The target was a PIN domain protein from Planctomycetaceae.

Target sequence: MRLFRSIATRRRANVSDVVLDASAVLAYAQGERGADLVEQHLFGAIMSAVNYSEVLKKTLERGGDMAATALLLEGARIDVVAFDTRQATVAASLYGATKDAGLSFADRACLSLAITLDAPLYTADGRLADVEAPIELVLIRKPLASSGAKRKSPKL

Starting binder sequence: EEEDTEEELEAFEEKVEEFEEALAEVMDENGASESQKETGRALIRFLRFFKKKGLKESTQIALAALEIFVEKYQNERLYELLEELYEMA

Predicted complex (target, then binder):
């Protein structure tokens, strides 16, 4: 992965870079459960351009300002990485591991980036966190097995 | 590149709280959607994070993002509070 040589150099400088998907970034932005864990890794995190597009799209869907969101991610020094043909090959190879979970192209793009960089991937999506992949997958909000937690609502 | 003192951080946070309250009032008066309120909360969350982490340039970027967000309201009090926050950032 020659396109990522600068990222690898940054990792050698003892920087604990993680890959964040759109759900993790949005969970932080909204103060959802797990936001504190994302905050620990937010500054200088890595993000696929595919997931970056998802964050901007969600902003527009919510009536927000895409330019303001872009500024925030710049301020957090998020390293937005282009989706290239090497990542595309890795993403395609993930079909078998991801097809039954209902994961999207954007999810496979995010996985492909994390695999390429040998970096942990942080997500709020339990289905993504359960994928069998050769990198650490961290679910930012652990399932609640005790009181106060309800199973998924049908309307969601 | 000196870190903010605890007193400076507390003063900044107090002003952020004033801004947050004023923004909530203005948004309610203008019939803002829940999604717009979520955006406002997100912007303020980033502002707090950058300030607490001592990221001066990033703090000013977050204030610029807030300025873009509130421009639709054309509200003098919000502008005054943002100006104060810029001076403290």
């Amino acid at each position: 992965m020659r396109l990522f040589r600068s990222i690898a150099t940054r990792r050698r400088a003892n920087v604990s870079d993680v890959v964040l998907d759109a759900s993790a970034v949005l969970a932080y932005a909204q103060g959802e459960r797990g936001a504190d864990l994302v905050e620990q890794h937010l500054f200088g995190a890595i993000m696929s351009a595919v997931n970056y597009s998802e964050v901007l799209k969600k902003t527009l869907e919510r009536g927000g300002d895409m330019a303001a969101t872009a500024l925030l991610l710049e301020g957090a020094r998020i390293d937005v990485v282009a989706f290239d043909t090497r990542q595309a090959t890795v993403a395609a190879s993930l079909y078998g591991a991801t097809k039954d979970a209902g994961l999207s192209f954007a999810d496979r793009a995010c996985l492909s980036l994390a695999i390429t960089l040998d970096a942990p991937l942080y997500t709020a999506d339990g289905r993504l966190a359960d994928v069998e992949a050769p990198i650490e997958l961290v679910l930012i909000r652990k399932p609640l097995a005790s009181s106060g937690a309800k199973r998924k609502s049908p309307k969601l | 590149e000196e870190e903010d003192t605890e007193e400076e951080l507390e003063a900044f946070e107090e002003k952020v709280e004033e801004f947050e309250e004023a923004l909530a009032e203005v948004m309610d008066e203008n019939g803002a959607s829940e999604s717009q309120k979520e955006t406002g909360r997100a912007l303020i969350r980033f502002l707090r994070f950058f300030k607490k982490k001592g990221l001066k340039e990033s703090t000013q970027i977050a204030l610029a993002a807030l300025e873009i967000f509130v421009e639709k309201y054309q509200n003098e009090r919000l502008y005054e509070l943002l100006e104060e926050l810029y001076e403290m950032a």

All structures and effects on binding described here were computed predictions, plausible estimates rather than measurements.

## Candidate 1: A62V

The substitution A62V enlarged Ala62, in binder helix 3, which only grazed target Leu72. Following A62V, the binder was predicted to bind far less tightly than its parent, the starting sequence. No reliable bound arrangement emerged, perhaps because the branched valine lacked room. The substitution was discarded.

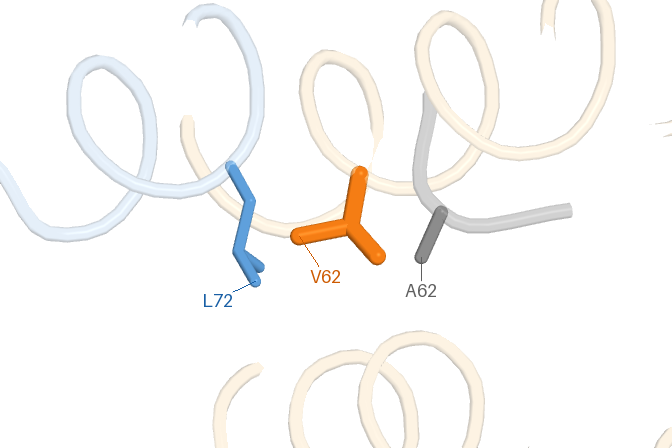
A62V beside target Leu72, with the old side chain in gray, the new one in orange and the target residue in blue. These views use one predicted model apiece and draw its polar contacts as dashes; a bond that most other predictions lack is treated as absent in the text.

## Candidate 2: F50M

In binder helix 2, F50M replaced a ring that lay against target Gly75 and Ala76. The sequence containing F50M was predicted to bind more loosely than the parent sequence and was dropped. Met50 met target Phe43 instead. Binder Arg45 gained salt bridges to target Asp36 and Glu39, but packing on target Ala29, Leu42 and Leu72 diminished. A flat ring probably covered the small glycine and alanine better than a flexible chain could.

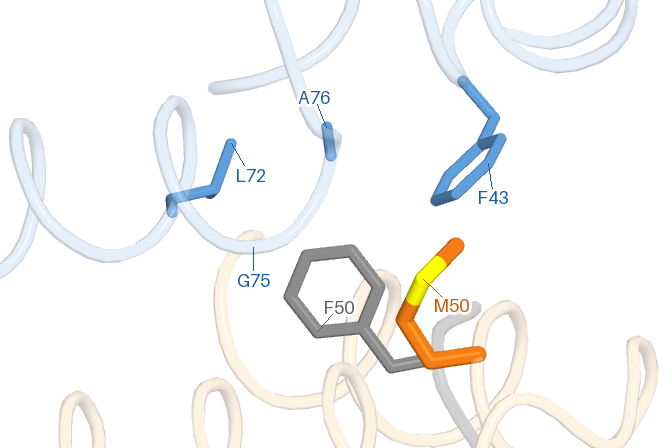
F50M with target Phe43, Leu72, Gly75 and Ala76.

## Candidate 3: F49L

F49L altered the neighboring binder residue, Phe49, which touched target Glu39 and Leu42. The modelled interaction between the target and the F49L variant was essentially unaffected, and the parent sequence was retained. Leu49 contacted target Tyr28 and Glu39, while the salt bridge from binder Glu57 to target Arg77 disappeared. Leucine apparently supplied enough nonpolar surface to stand in for the ring.

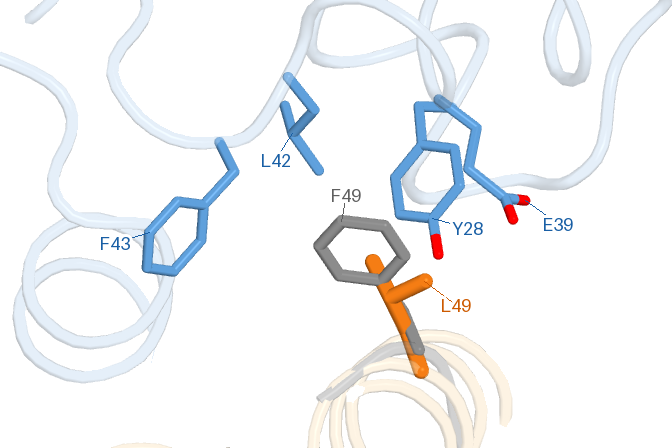
F49L with target Tyr28, Glu39, Leu42 and Phe43.

## Candidate 4: F46D

Phe46, in binder helix 2, nestled against target Tyr28, Ala29 and Leu72, and F46D exchanged it for aspartate. Following F46D, the binder was expected to bind far less tightly, so Phe46 stayed. The variant could not be placed on the target with confidence. A short, charged side chain would presumably give up its surrounding water without replacing the ring's packing.

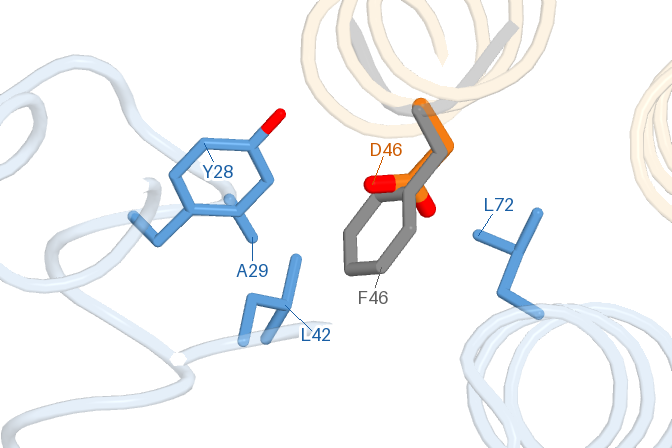
F46D laid onto the parent's pose, with target Tyr28, Ala29, Leu42 and Leu72.

## Candidate 5: I61V

I61V shortened Ile61, in binder helix 3, which rested on target Leu71 and Gly75. The sequence containing I61V bound with roughly unchanged predicted tightness and was not adopted. Val61 kept only the Leu71 contact, and binder Ala65 lost its packing on target Leu71 and Leu72. New contacts may have compensated: binder Phe50 reached target Leu72, and binder Arg45 paired with target Asp36.

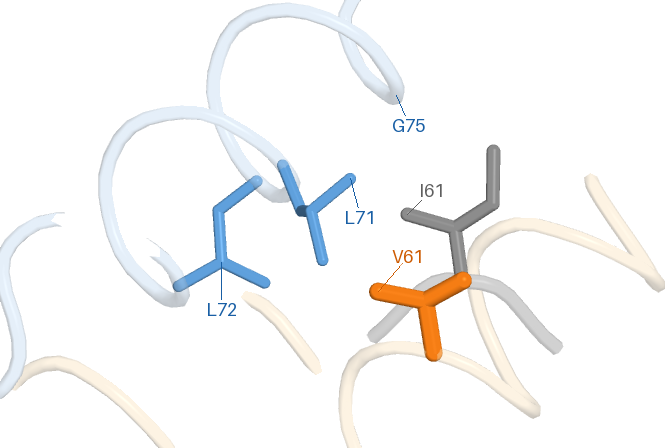
I61V with target Leu71, Leu72 and Gly75.

## Candidate 6: I68Y

Farther along binder helix 3, I68Y replaced an isoleucine in contact with target Asp65. The predicted interaction between the target and the I68Y variant suffered, and the parent sequence stood. Tyr68 scarcely met Asp65. Although binder Phe50 gained target Leu72, helix 3 lost contacts with target Ala68, Gly75 and Arg77, suggesting that the bulky ring disturbed the seating of the helix.

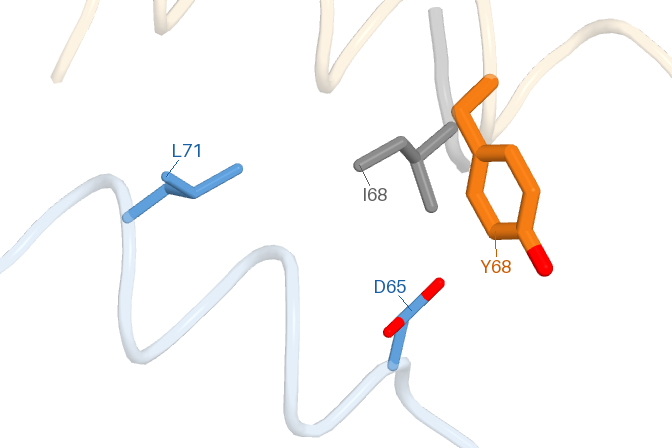
I68Y with target Asp65 and Leu71.

## Candidate 7: S58N

S58N changed Ser58, in binder helix 3, which sat against target Gly75 and hydrogen-bonded to its backbone. Following S58N, the binder was predicted to bind much less tightly, and serine was kept. No dependable complex was obtained. Asparagine can also form hydrogen bonds, but it was probably too long for so close an approach to the target backbone.

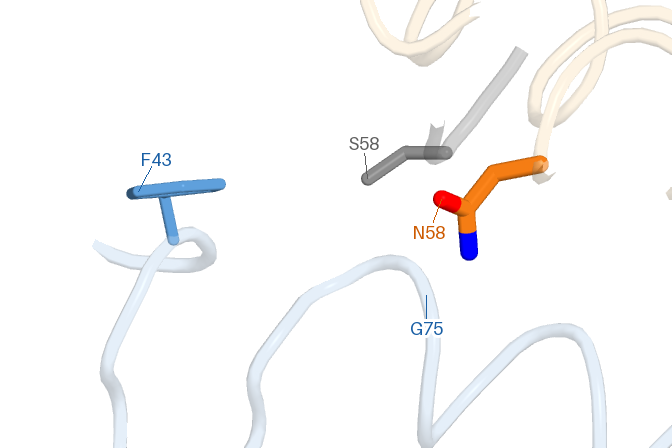
S58N with target Phe43 and Gly75.

## Candidate 8: F46W

F46W put a larger ring where binder Phe46 met target Tyr28, Ala29 and Leu72. The sequence containing F46W was computed to bind far more loosely and was set aside. Its position on the target was uncertain. Aromatic character alone seemed insufficient, possibly because the site also restricted size and shape.

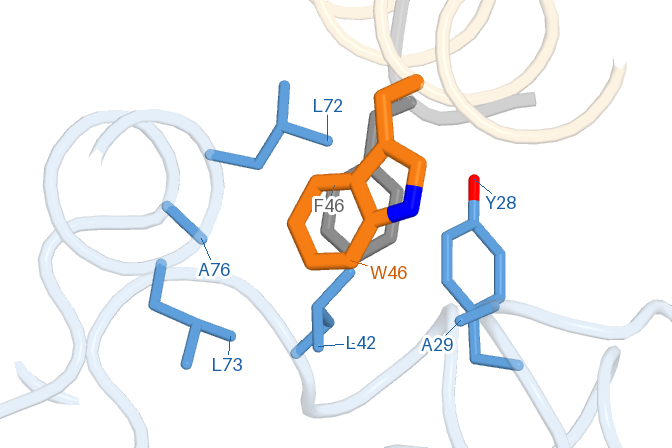
F46W with target Tyr28, Ala29, Leu42, Leu72, Leu73 and Ala76.

## Candidate 9: A64Q

A64Q lengthened Ala64, in binder helix 3, which had no consistent contact with the target. The modelled interaction between the target and the A64Q variant benefited, and this candidate became the parent sequence. Gln64 only brushed target Leu71, so the contacts did not explain the gain.

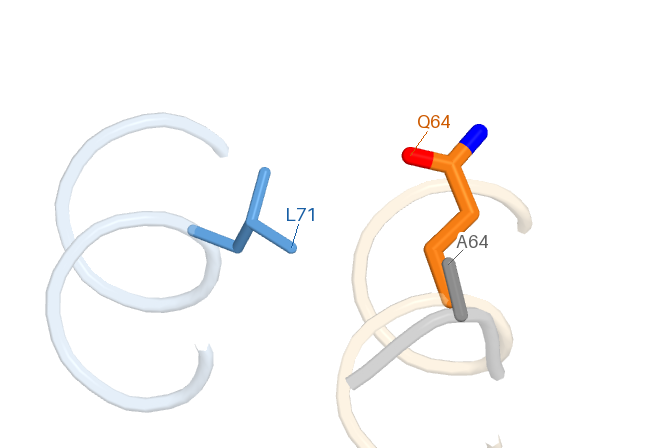
A64Q with target Leu71.

## Candidate 10: F46T

F46T placed threonine where binder Phe46 lay against target Tyr28, Ala29 and Leu72. Following F46T, the binder was expected to bind far less tightly than the new parent sequence, which was retained. No trustworthy arrangement emerged. Threonine, small and polar, probably left the nonpolar site unfilled, and its branching near the backbone is also poorly suited to helices.

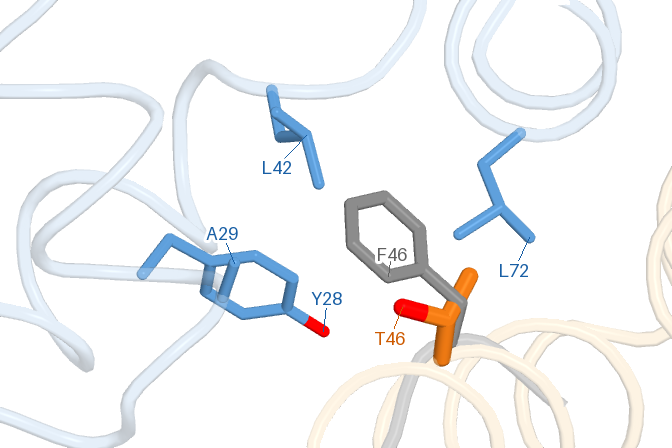
F46T laid onto the parent's pose, with target Tyr28, Ala29, Leu42 and Leu72.

## Candidate 11: T39I

In binder helix 2, T39I replaced a threonine that made only glancing contact with target Arg62. The sequence containing T39I was predicted to bind far more tightly and became the parent sequence, with A64Q retained. Ile39 packed against Arg62, and binder Arg45 gained contact with target Gly31. Arginine carries a hydrocarbon stretch beneath its charged tip, which isoleucine probably covered better than threonine had.

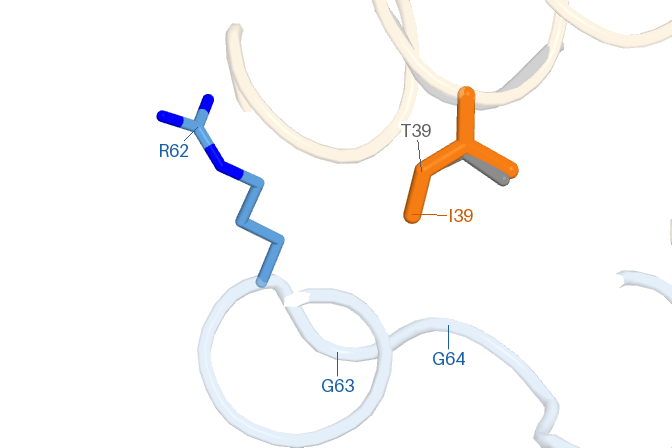
T39I with target Arg62, Gly63 and Gly64.

## Candidate 12: A62I

A62I introduced isoleucine at binder Ala62, which lightly touched target Leu72. The computed interaction between the target and the A62I variant suffered greatly, and alanine remained. As with valine, the binder could not be positioned reliably. Both results suggested that a branched side chain crowded this site or strained helix 3, and that light contact need not mean spare room.

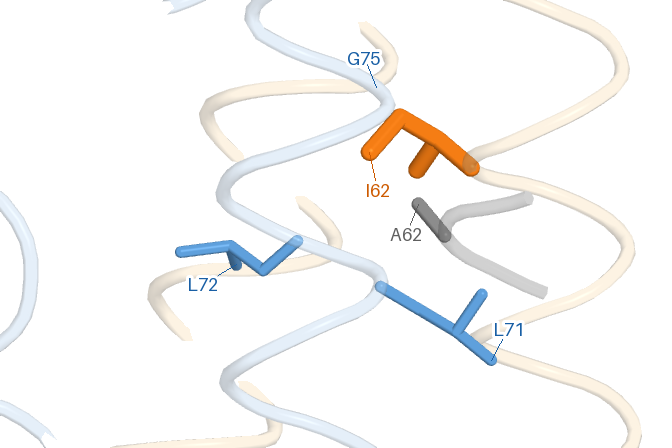
A62I with target Leu71, Leu72 and Gly75.

## Candidate 13: F46W

F46W was made again, now in a binder carrying Ile39 and Gln64, where Phe46 still touched target Tyr28, Ala29 and Leu72. Following F46W, this binder was predicted to bind far less tightly and was discarded. This time a complex could be modelled, with Trp46 against target Tyr28, Leu42, Leu72, Leu73 and Ala76. Binder Phe50 also reached Leu72, but binder Leu43, Ile61 and Ala65 lost their respective contacts with target Leu72, Gly75 and Ala68. The larger ring apparently made its own contacts at the expense of the surrounding fit.

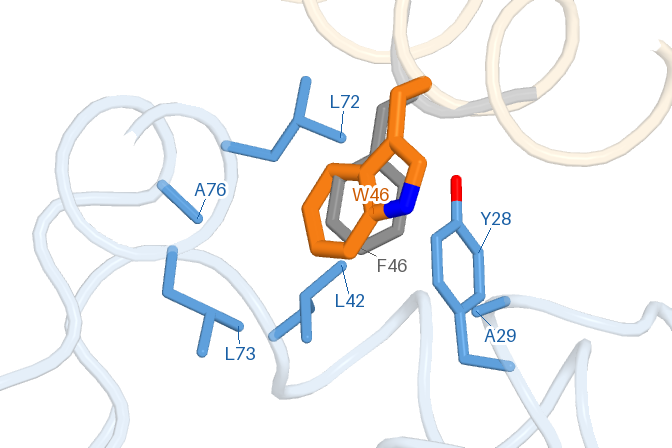
F46W with target Tyr28, Ala29, Leu42, Leu72, Leu73 and Ala76.

## Candidate 14: I61K

I61K brought a positive charge to binder position 61, where isoleucine touched target Leu71 and Gly75. The sequence containing I61K was predicted to bind more tightly and became the parent sequence. Lys61 lay against target Leu71 and Glu74 and formed a salt bridge with the latter. Its hydrocarbon chain probably preserved the Leu71 packing, as valine had, while its amino group added a charge pair that neither valine nor isoleucine could offer.

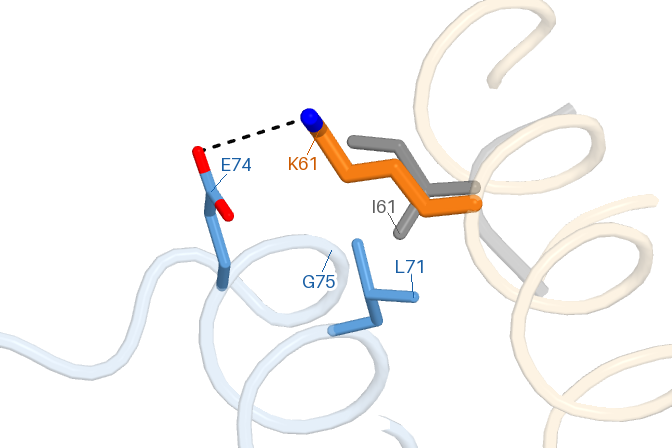
I61K with target Leu71, Glu74 and Gly75.

## Candidate 15: F46V

F46V set a small nonpolar residue where binder Phe46 contacted target Tyr28, Ala29 and Leu72. The predicted interaction between the target and the F46V variant suffered severely, and the parent sequence was kept. No credible placement was found. Valine was presumably too short to span these target residues, so hydrophobicity alone did not replace phenylalanine.

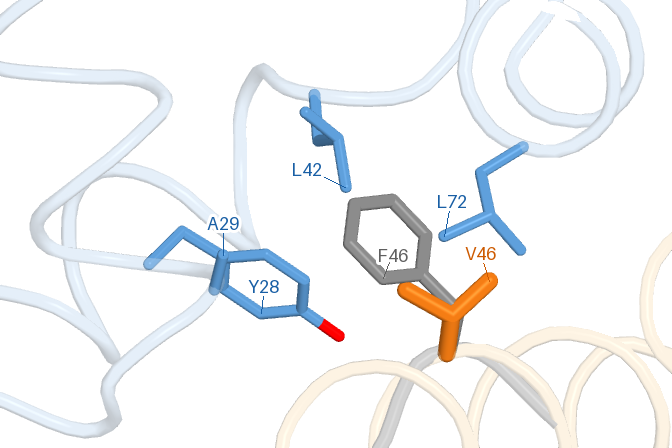
F46V laid onto the parent's pose, with target Tyr28, Ala29, Leu42 and Leu72.

## Candidate 16: R45E

R45E reversed the charge of Arg45, in binder helix 2, which leaned on target Tyr28 and hydrogen-bonded to its backbone. Following R45E, the binder was expected to bind far less tightly, and arginine stayed. The bound arrangement was unresolved. Glutamate cannot donate a hydrogen bond to a backbone carbonyl, and it may also have been repelled by nearby target Asp36 and Glu39.

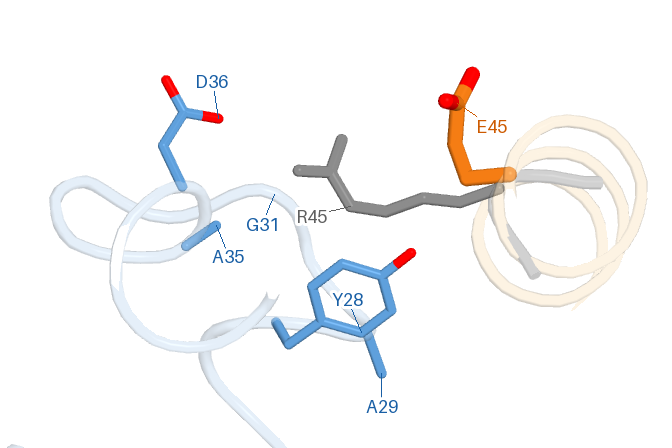
R45E laid onto the parent's pose, with target Tyr28, Ala29, Gly31, Ala35 and Asp36.

## The resulting binder

The best design was candidate 14, which combined T39I, I61K and A64Q. It was predicted to bind far more tightly than the starting sequence, and its interface was modelled with confidence.

Final binder sequence: EEEDTEEELEAFEEKVEEFEEALAEVMDENGASESQKEIGRALIRFLRFFKKKGLKESTQKALQALEIFVEKYQNERLYELLEELYEMA

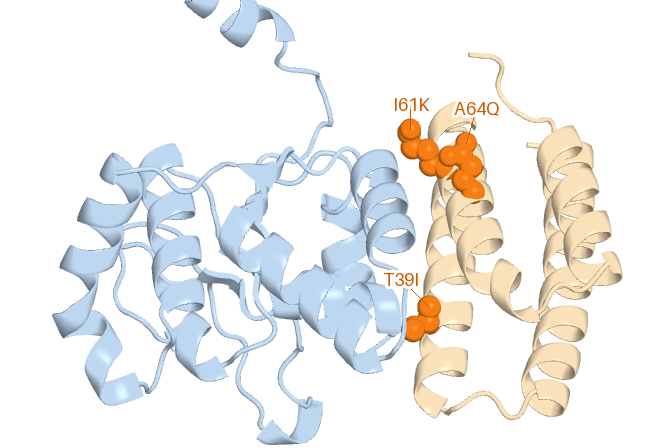
The whole final complex, with the target in pale blue, the binder in pale orange and the side chains that differ from the start as orange spheres.

The predictions favored a binder with closely fitted nonpolar side chains along helix 2. Phe46, against target Tyr28, Ala29 and Leu72, was strongly preferred to aspartate, threonine, valine and tryptophan. Binder position 50 favored phenylalanine over methionine beside target Gly75 and Ala76, whereas position 49 accepted leucine. At binder position 39, next to target Arg62, isoleucine was much preferred to threonine.

Among polar residues, the predictions favored binder Arg45 and Ser58 for hydrogen bonds to the backbone of target Tyr28 and Gly75, and binder Lys61 for a salt bridge to target Glu74. Binder Gln64 was also favored, for no evident structural reason. They disfavored a negative charge at binder position 45 or 46, and added bulk where helix 3 approached the target: asparagine at 58, valine or isoleucine at 62, and tyrosine at 68.